# An antibody Fv against a DUF503 protein, step by step

The starting design is an antibody Fv that sits across a helix and the neighbouring strands of a DUF503 domain-containing protein from Chloroflexota. All structures and binding outcomes here are computed predictions, not measurements.

Target sequence: MHIGVCRIMLHLPDSASLKDKRRVARSLSARIRNTFNVAVAEVADQELWQRLTLAVCCVSTDSAHANEMVSKVVVFIEESRQDLELLDYQTEIISGV

Starting design: VH: QVQLQESGPGLVKPSETLSLTCTVSGFSVGKNKWHWVRQAPGKGLEWLGVIIGDIFDKYNTPFTSRLTISVDTSKNQFSLKLSSVTAADTAVYYCAREGGLAFDHWGQGTLVTVSS VL: EIVLTQSPDFQSVTPKEKVTITCRASQSVYFLLHWYQQKPDQSPKLLIKHIFKLHSGIPSRFSGSGSGTDFTLTINSLEAEDAATYYCQQVFSKPFTFGQGTKLEIK

This is the structural model for those sequences.
């Protein structure tokens, strides 16, 4: 069994408060969960109004499928063209679980 | 129309700092993702690093101690400084824009020769 | 760092022939692989992104295939203007890396 994990770092140029950020984070997280069979959580930069760091993960019996799924999330975010910008992404596969 | 143009000295002495500027038209430098890539004569392409606006940068591992990439939004330019150069740093240097995770616009390239 | 190994390093080709260039990654890069063309004394030009998506303005004789660690660029009916060096690039993990290049020359 394999777990695909991706840490995704985003910039929110139009966010003017933590309330604005939380609204964007919830909307994006819901869109990701509705489009992909993945779990999503904010994992860093919680105090920053214009930075959103998400972790995305999925489980699979096939490591290629797990990583392909999280890589598809990265491309989905890059192509969404909402008021956010993809800064970085770091993907890891955890096997033997 | 989109254009990226590299500029800077073509000759740099060993141990000194190589300094290049990419002048951008057609895109705002502060709202885009910018890369430096180099190509030693007769060799392949080597990614040096990225700057995204003035809010994020990341450098290829061998260059983290010598490389600085910066943005000047007032001139719509971004720049590269590579310190302590040797002959191994002789290359054509390209600036490039990232769109959709791919480098979809490139400058013409500028040759920098490191020689005494 | 992910190493991309292209094959062949050099190929002399005849117009109208089908040409195949391969790229092999030292670990899976899944679908996060691009192809560039560099003509002599020019900067690189994006051909294909994400294995098989032709970039705007690229002729349909170019196509890409593969997955995971093994990728192929195909030129279905070679034109004289296709003489160039071709590079694959992975964007799965920083540092981004390129293959060593494949040079095509016209016979």
């Amino acid at each position: 069994m394999h777990i695909g994990v991706c840490r995704i770092m985003l910039h929110l140029p139009d966010s003017a408060s933590l309330k604005d950020k939380r609204r964007v984070a919830r909307s994006l997280s819901a869109r990701i969960r509705n489009t992909f069979n993945v779990a999503v959580a904010e994992v860093a930069d919680q105090e920053l109004w214009q930075r959103l760091t998400l972790a995305v993960c999925c489980v699979s019996t096939d490591s290629a499928h797990a990583n392909e799924m999280v890589s598809k999330v990265v491309v989905f975010i890059e192509e969404s063209r909402q008021d956010l910008e993809l800064l970085d992404y770091q993907t890891e596969i955890i096997s033997g679980v | 129309q989109v254009q990226l143009q590299e500029s800077g000295p073509g000759l740099v002495k060993p141990s000194e700092t190589l300094s290049l500027t990419c002048t951008v038209s057609g895109f705002s430098v502060g709202k885009n993702k910018w890369h430096w890539v180099r190509q030693a004569p007769g060799k392949g392409l080597e990614w040096l690093g990225v700057i995204i606006g003035d809010i994020f940068d990341k450098y290829n591992t061998p260059f983290t101690s010598r490389l600085t990439i910066s943005v000047d939004t007032s001139k719509n330019q971004f720049s590269l400084k590579l310190s302590s150069v040797t002959a191994a740093d002789t290359a054509v240097y390209y600036c490039a824009r990232e769109g959709g995770l791919a480098f979809d616009h490139w400058g013409q390239g500028t040759l920098v020769t490191v020689s005494s | 760092e992910i190493v991309l190994t292209q094959s062949p390093d050099f190929q002399s080709v005849t117009p109208k022939e089908k040409v195949t260039i391969t790229c092999r990654a030292s670990q899976s890069v899944y679908f996060l692989l691009h192809w560039y063309q560099q003509k002599p004394d020019q900067s690189p030009k994006l051909l294909i992104k994400h294995i098989f998506k032709l970039h705007s303005g690229i002729p349909s004789r170019f196509s890409g295939s593969g997955s995971g660690t093994d990728f192929t660029l195909t030129i279905n009916s070679l034109e004289a203007e296709d003489a160039a060096t071709y590079y694959c690039q992975q964007v799965f993990s920083k540092p981004f890396t390129f293959g060593q290049g494949t040079k095509l020359e016209i016979k």

Numbering is sequential along each chain. Binder residues are marked VH or VL, and unmarked residues belong to the target.

VH I52, I55 and F56 cover the target strands around L87. VH K33 forms a salt bridge with target E78, and VH L101 lies between E78 and Y89. VL Y30 and F31 rest on the target helix, while VH K58 and VL K94 pair with target D88.

## 1. VH I55R

VH I55, in CDR-H2, lies against target H11 and L87 and makes a backbone hydrogen bond to R51. I'd call I55R a loser for predicted binding, so the start remains the running best.

The arginine gains a salt bridge to E85 but leaves L87. Elsewhere, hydrogen bonds from VH G100 to E78 and from VL Y30 to N67 disappear. The new charge pair may not repay these combined losses.

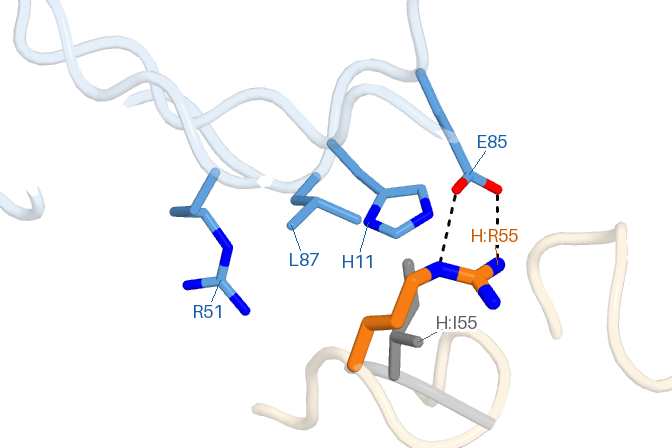
VH I55R near target H11, R51, E85 and L87, with the old side chain gray, the new one orange and target residues blue. These views use one predicted model apiece and draw its polar contacts as dashes; a bond that most other predictions lack is treated as absent in the text.

## 2. VH L101R

VH L101, in CDR-H3, nestles against target E78 and Y89. It seems that the L101R variant binds far less strongly than the running best in the prediction, and it is dropped.

The arginine cannot be placed reliably, so there are no new contacts to interpret. My guess is that a long, charged side chain suits this spot between helix and strand much less than a compact hydrophobic one.

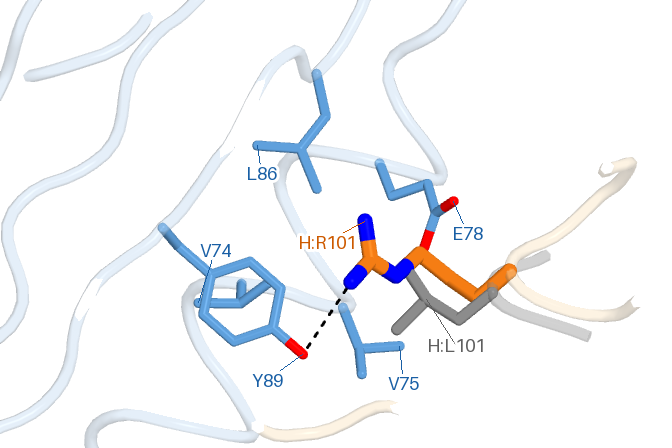
VH L101R with target V74, V75, E78, L86 and Y89.

## 3. VH I55R and VL F31V/V91T

VH I55 touches target H11 and L87, VL F31 spreads over E68, S71, K72 and V75, and the VL V91 backbone bonds to Y89. With these substitutions, the predicted affinity rises, making this the running best.

VH R55 now pairs with E85 and hydrogen-bonds to H11 while keeping L87. VL V31 only grazes V75, VL T91 keeps the backbone bond, and VH E98 no longer sits near the like-charged E78. Since I55R alone does worse, the VL substitutions probably help, perhaps by trimming bulk against the helix, but their effects can't be separated.

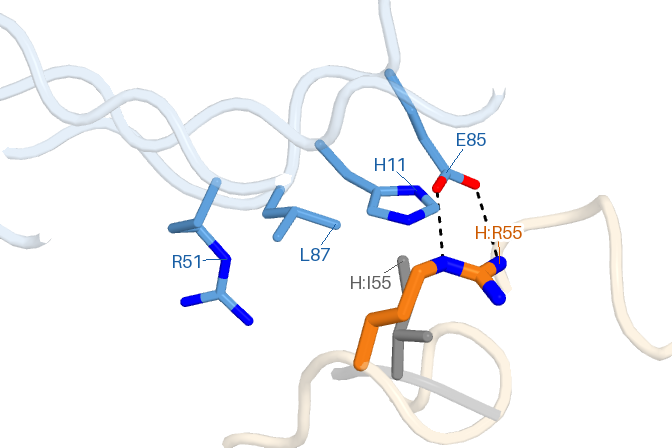
VH I55R with target H11, R51, E85 and L87.

## 4. VH R55H/L101Q and VL F92L

VH R55 engages target H11, R51, E85 and L87, VH L101 meets E78 and Y89, and VL F92 covers N67 and target T91. I'd call this combination a heavy loser for modelled binding, and it is not kept.

VH H55 hydrogen-bonds to H11 and E85 but lacks the salt bridge and the L87 contact. VH Q101 loses Y89, and VL L92 loses N67. I suspect the polar glutamine, given step 2, though nothing here isolates it.

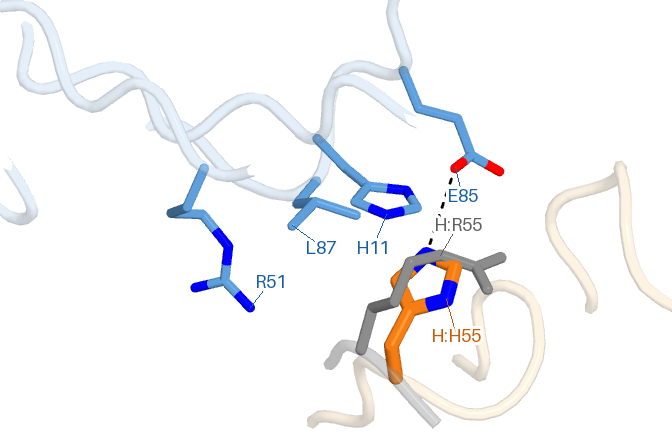
VH R55H beside target H11, R51, E85 and L87.

## 5. VL L33F

VL L33, in CDR-L1, makes no lasting contact with the target. The L33F variant is predicted to bind more strongly than the running best, and takes its place.

The phenylalanine also stays off the target, but contacts appear between VH L101 and V74, VH R55 and E85, and VL V31 and S71. VH K58 loses its salt bridge to D88. The larger side chain may work indirectly, by adjusting how the loops sit.

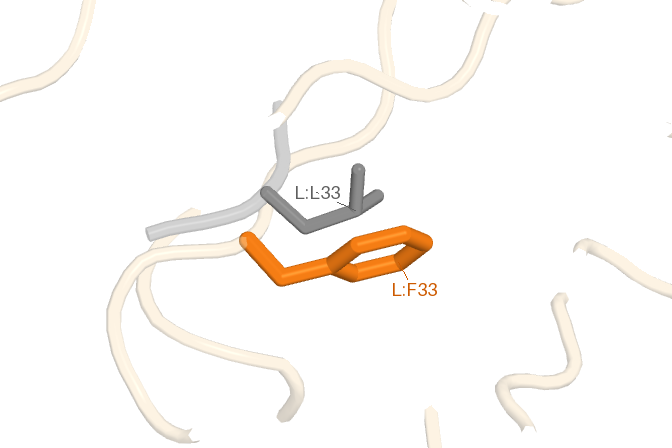
VL L33F, with no target residue near enough to draw.

## 6. VH K33P/L101I and VL F92W

VH K33 pairs with target E78 and bonds to the L86 backbone. VH L101 touches V74, V75, E78 and Y89, and VL F92 touches target N67, S71 and T91. With these substitutions, the computed affinity falls sharply, so the running best stands.

VL W92 hydrogen-bonds to N67 and S71 and reaches target E92 and I93. However, the proline makes none of the lysine's interactions, and VH I101 misses V74 and Y89. Losses at the centre plausibly outweigh additions at the edge, although any of the substitutions could contribute.

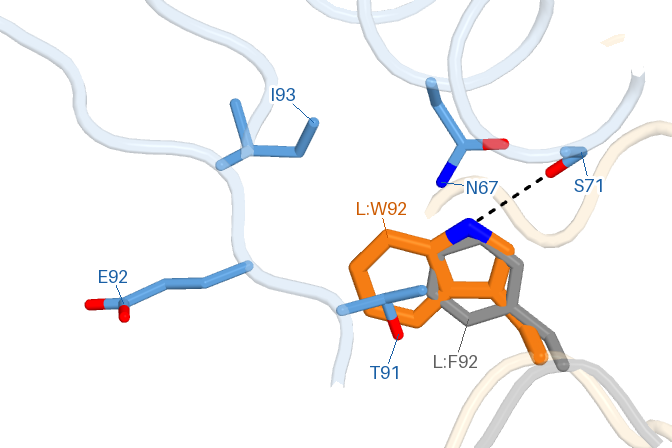
VL F92W with target N67, S71, T91, E92 and I93.

## 7. VL F96I

VL F96, in CDR-L3, just brushes target Y89. I'd call F96I neutral for predicted binding, and phenylalanine stays.

Isoleucine makes no consistent contact, and some interactions elsewhere slip, including that of VH L101 with V74. The ring's light touch apparently matters little.

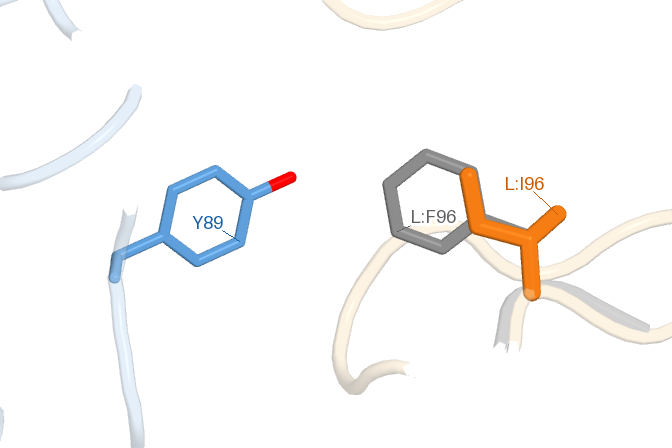
VL F96I near target Y89.

## 8. VL Y30G

VL Y30 leans on target E68 and makes a backbone hydrogen bond to S71. In the prediction, the Y30G variant seems to bind more strongly than the running best, and it is carried forward.

Glycine only skims N67, E68 and S71, but its neighbours gain. VL V31 bonds to S71 through its backbone and touches K72, while VL L32 reaches Y89. Removing the ring probably lets CDR-L1 settle more closely on the helix.

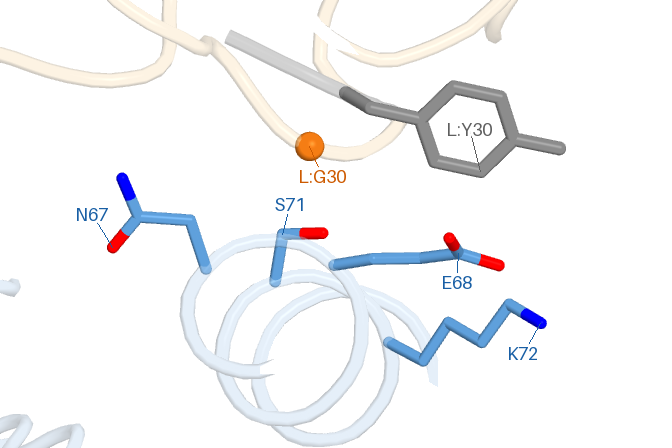
VL Y30G against target N67, E68, S71 and K72.

## 9. VH R55S

VH R55 forms a salt bridge with target E85 and also contacts H11, R51 and L87. With R55S, the expected affinity stays about where it was, and arginine is retained.

Serine preserves the hydrogen bonds to H11 and R51 and the contact with L87. The E85 salt bridge goes, as does the one between VL K53 and E79, suggesting that neither is essential.

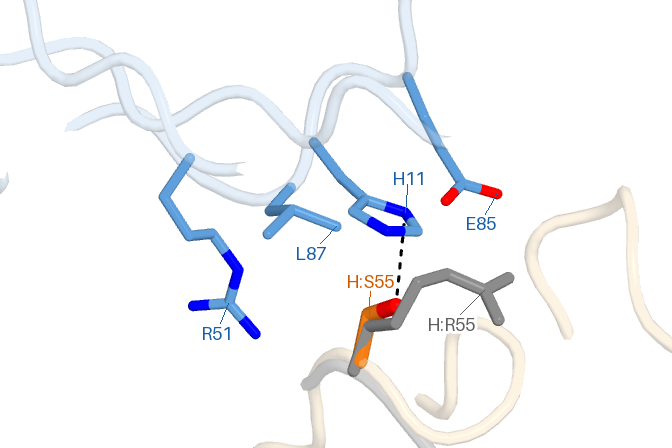
VH R55S with target H11, R51, E85 and L87.

## 10. VL K94D

VL K94, in CDR-L3, pairs with target D88. I'd call K94D neutral for computed binding, so the running best is unchanged.

Aspartate puts a negative charge near D88 but hydrogen-bonds to Q90, and VH K58 regains its bridge to D88. That exchange may cushion the charge reversal. VH R55 also slips off L87 without evident net cost.

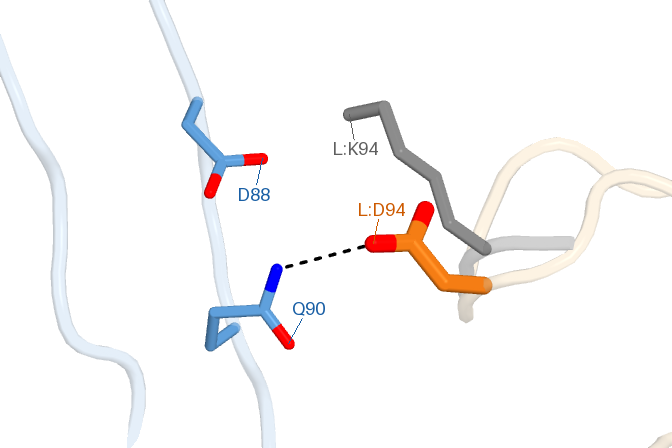
VL K94D near target D88 and Q90.

## 11. VL F92Q

VL F92 lies across target N67, S71 and T91. It seems that the F92Q variant binds about as strongly as the running best when modelled, and it is not adopted.

Glutamine trades the ring's packing for a hydrogen bond to N67, so an aromatic side chain looks optional here.

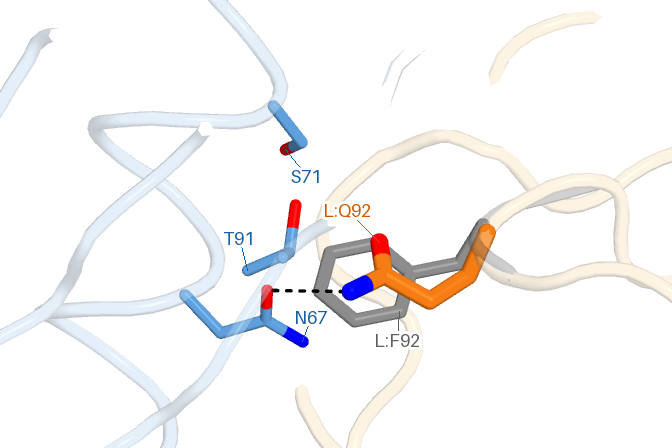
VL F92Q with target N67, S71 and T91.

## 12. VH D57E and VL K53I/T91I

VH D57 has no stable target partner, VL K53 pairs with E79, and the VL T91 backbone bonds to Y89. With this set, the predicted affinity holds roughly level, and nothing is carried forward.

VH E57 remains off the target, while the E79 bridge and the contact of VL H50 with V75 vanish. VL I91 keeps the bond to Y89, just as valine and threonine do, which makes sense for a backbone interaction.

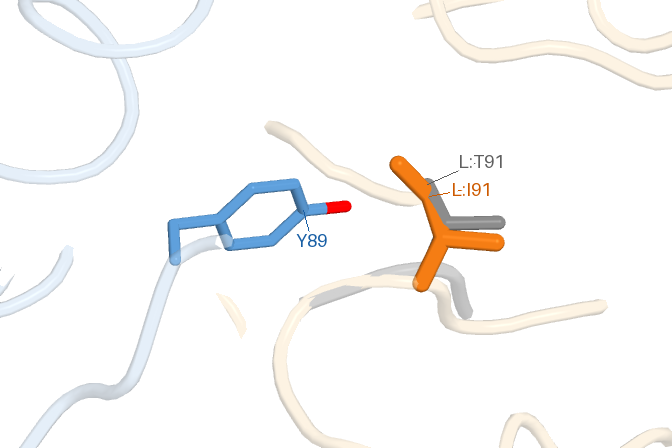
VL T91I beside target Y89.

## 13. VH G100D

VH G100, in CDR-H3, makes a backbone hydrogen bond to target E78. I'd call G100D neutral for predicted binding, and glycine stays.

Aspartate keeps that bond and rests against the similarly charged E79. The added packing and the repulsion may roughly cancel.

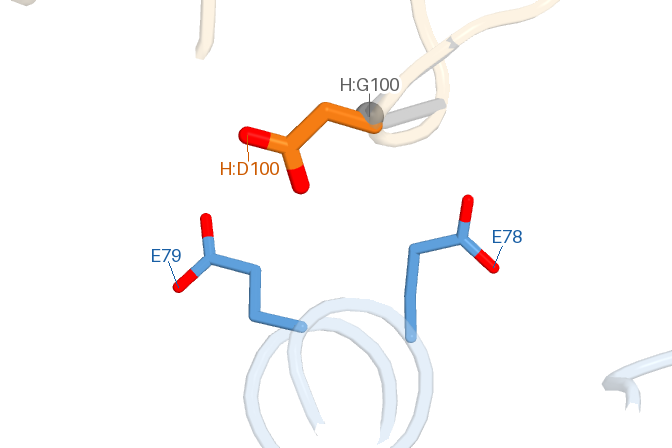
VH G100D with target E78 and E79.

## 14. VH R55M/F56K and VL F92T

VH R55 contacts target H11, R51, E85 and L87, VH F56 covers L87 and D88, and VL F92 meets target N67, S71 and T91. This variant is expected to bind less strongly than the running best, and is set aside.

VH M55 offers packing without polar bonds, VH K56 leaves the target, and VL T92 makes only glancing contact with N67 and Y89. VH K33 also loses its bridge to E78. Because the other two positions tolerate some single substitutions, losing the VH F56 ring is a reasonable but unproven explanation.

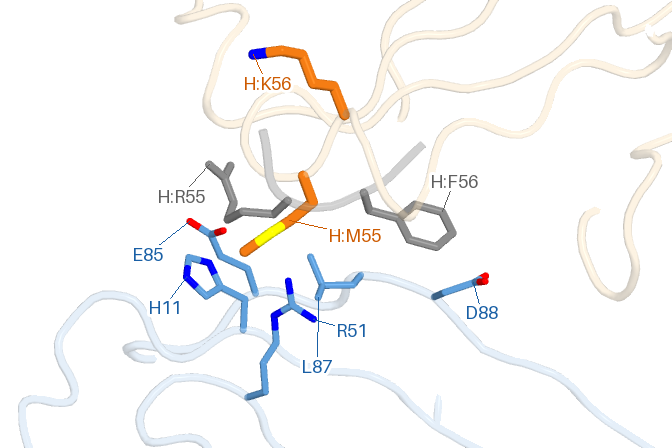
VH R55M/F56K with target H11, R51, E85, L87 and D88.

## 15. VL G30H/V31H/H50N

Along the target helix, VL G30 skims N67, E68 and S71, VL V31 holds S71 and K72, and VL H50 touches V75. With these substitutions, the modelled affinity falls steeply, and the running best is kept.

VL H30 hydrogen-bonds to E68 and S71, but VL H31 loses S71, VL N50 loses V75, and VL L32 comes away from Y89. Added bulk may undo the close fit of step 8, though H50N could share the blame.

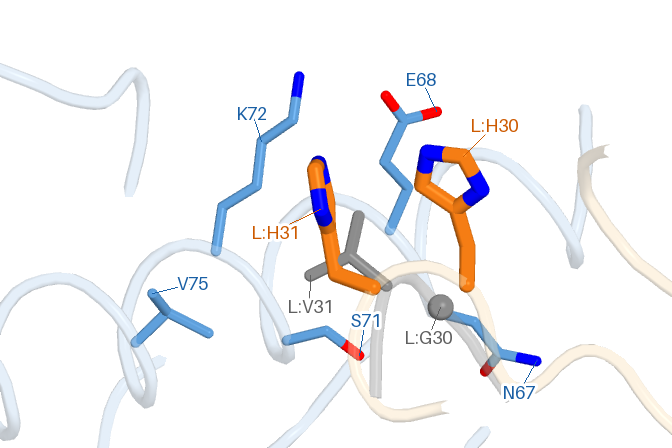
VL G30H/V31H against target N67, E68, S71, K72 and V75.

## 16. VL F92I

VL F92 again starts against target N67, S71 and T91. I'd call F92I neutral for predicted binding, so phenylalanine remains.

Isoleucine keeps only the contact with target T91. Together with F92Q, this suggests that the ring's wider footprint adds little.

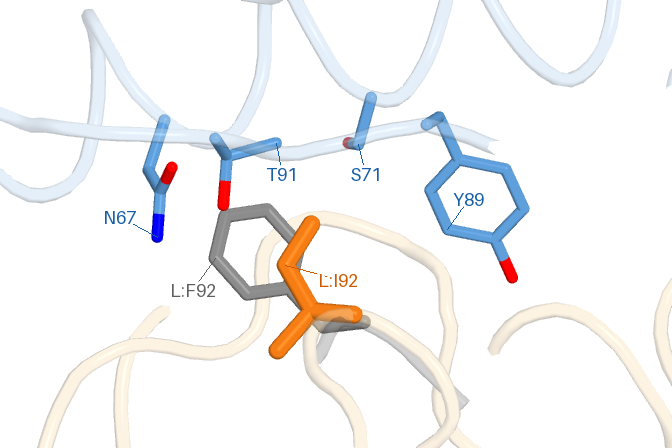
VL F92I with target N67, S71, Y89 and T91.

## The best design and what the target wants

The best design is the one from step 8, carrying VH I55R and VL Y30G/F31V/L33F/V91T. It is predicted to bind far better than the start, and its interface is modelled with confidence.

Final design: VH: QVQLQESGPGLVKPSETLSLTCTVSGFSVGKNKWHWVRQAPGKGLEWLGVIIGDRFDKYNTPFTSRLTISVDTSKNQFSLKLSSVTAADTAVYYCAREGGLAFDHWGQGTLVTVSS VL: EIVLTQSPDFQSVTPKEKVTITCRASQSVGVLFHWYQQKPDQSPKLLIKHIFKLHSGIPSRFSGSGSGTDFTLTINSLEAEDAATYYCQQTFSKPFTFGQGTKLEIK

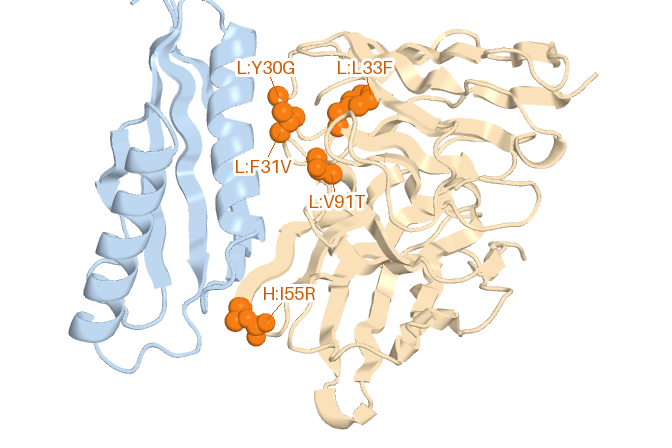
The whole final complex, with the target pale blue, the binder pale orange and side chains that differ from the start as orange spheres.

The predictions favor leucine at VH 101, seated among target V74, V75, E78 and Y89. They also favor keeping lysine at VH 33 for E78 and the L86 backbone, and phenylalanine at VH 56 over L87 and D88, although those two preferences rest on combined substitutions.

Along the helix, they favor small residues at VL 30 and probably VL 31, with phenylalanine behind them at VL 33. VH 55 can be arginine or serine, either of which hydrogen-bonds to target H11. VL 91 works through its backbone, and VL 92, VL 94, VL 96 and VH 100 each tolerate some change.

The things to avoid are arginine, and probably other polar residues, at VH 101, bulky side chains where CDR-L1 meets the helix, and giving up the central contacts around target E78 and Y89 for extra ones at the edge.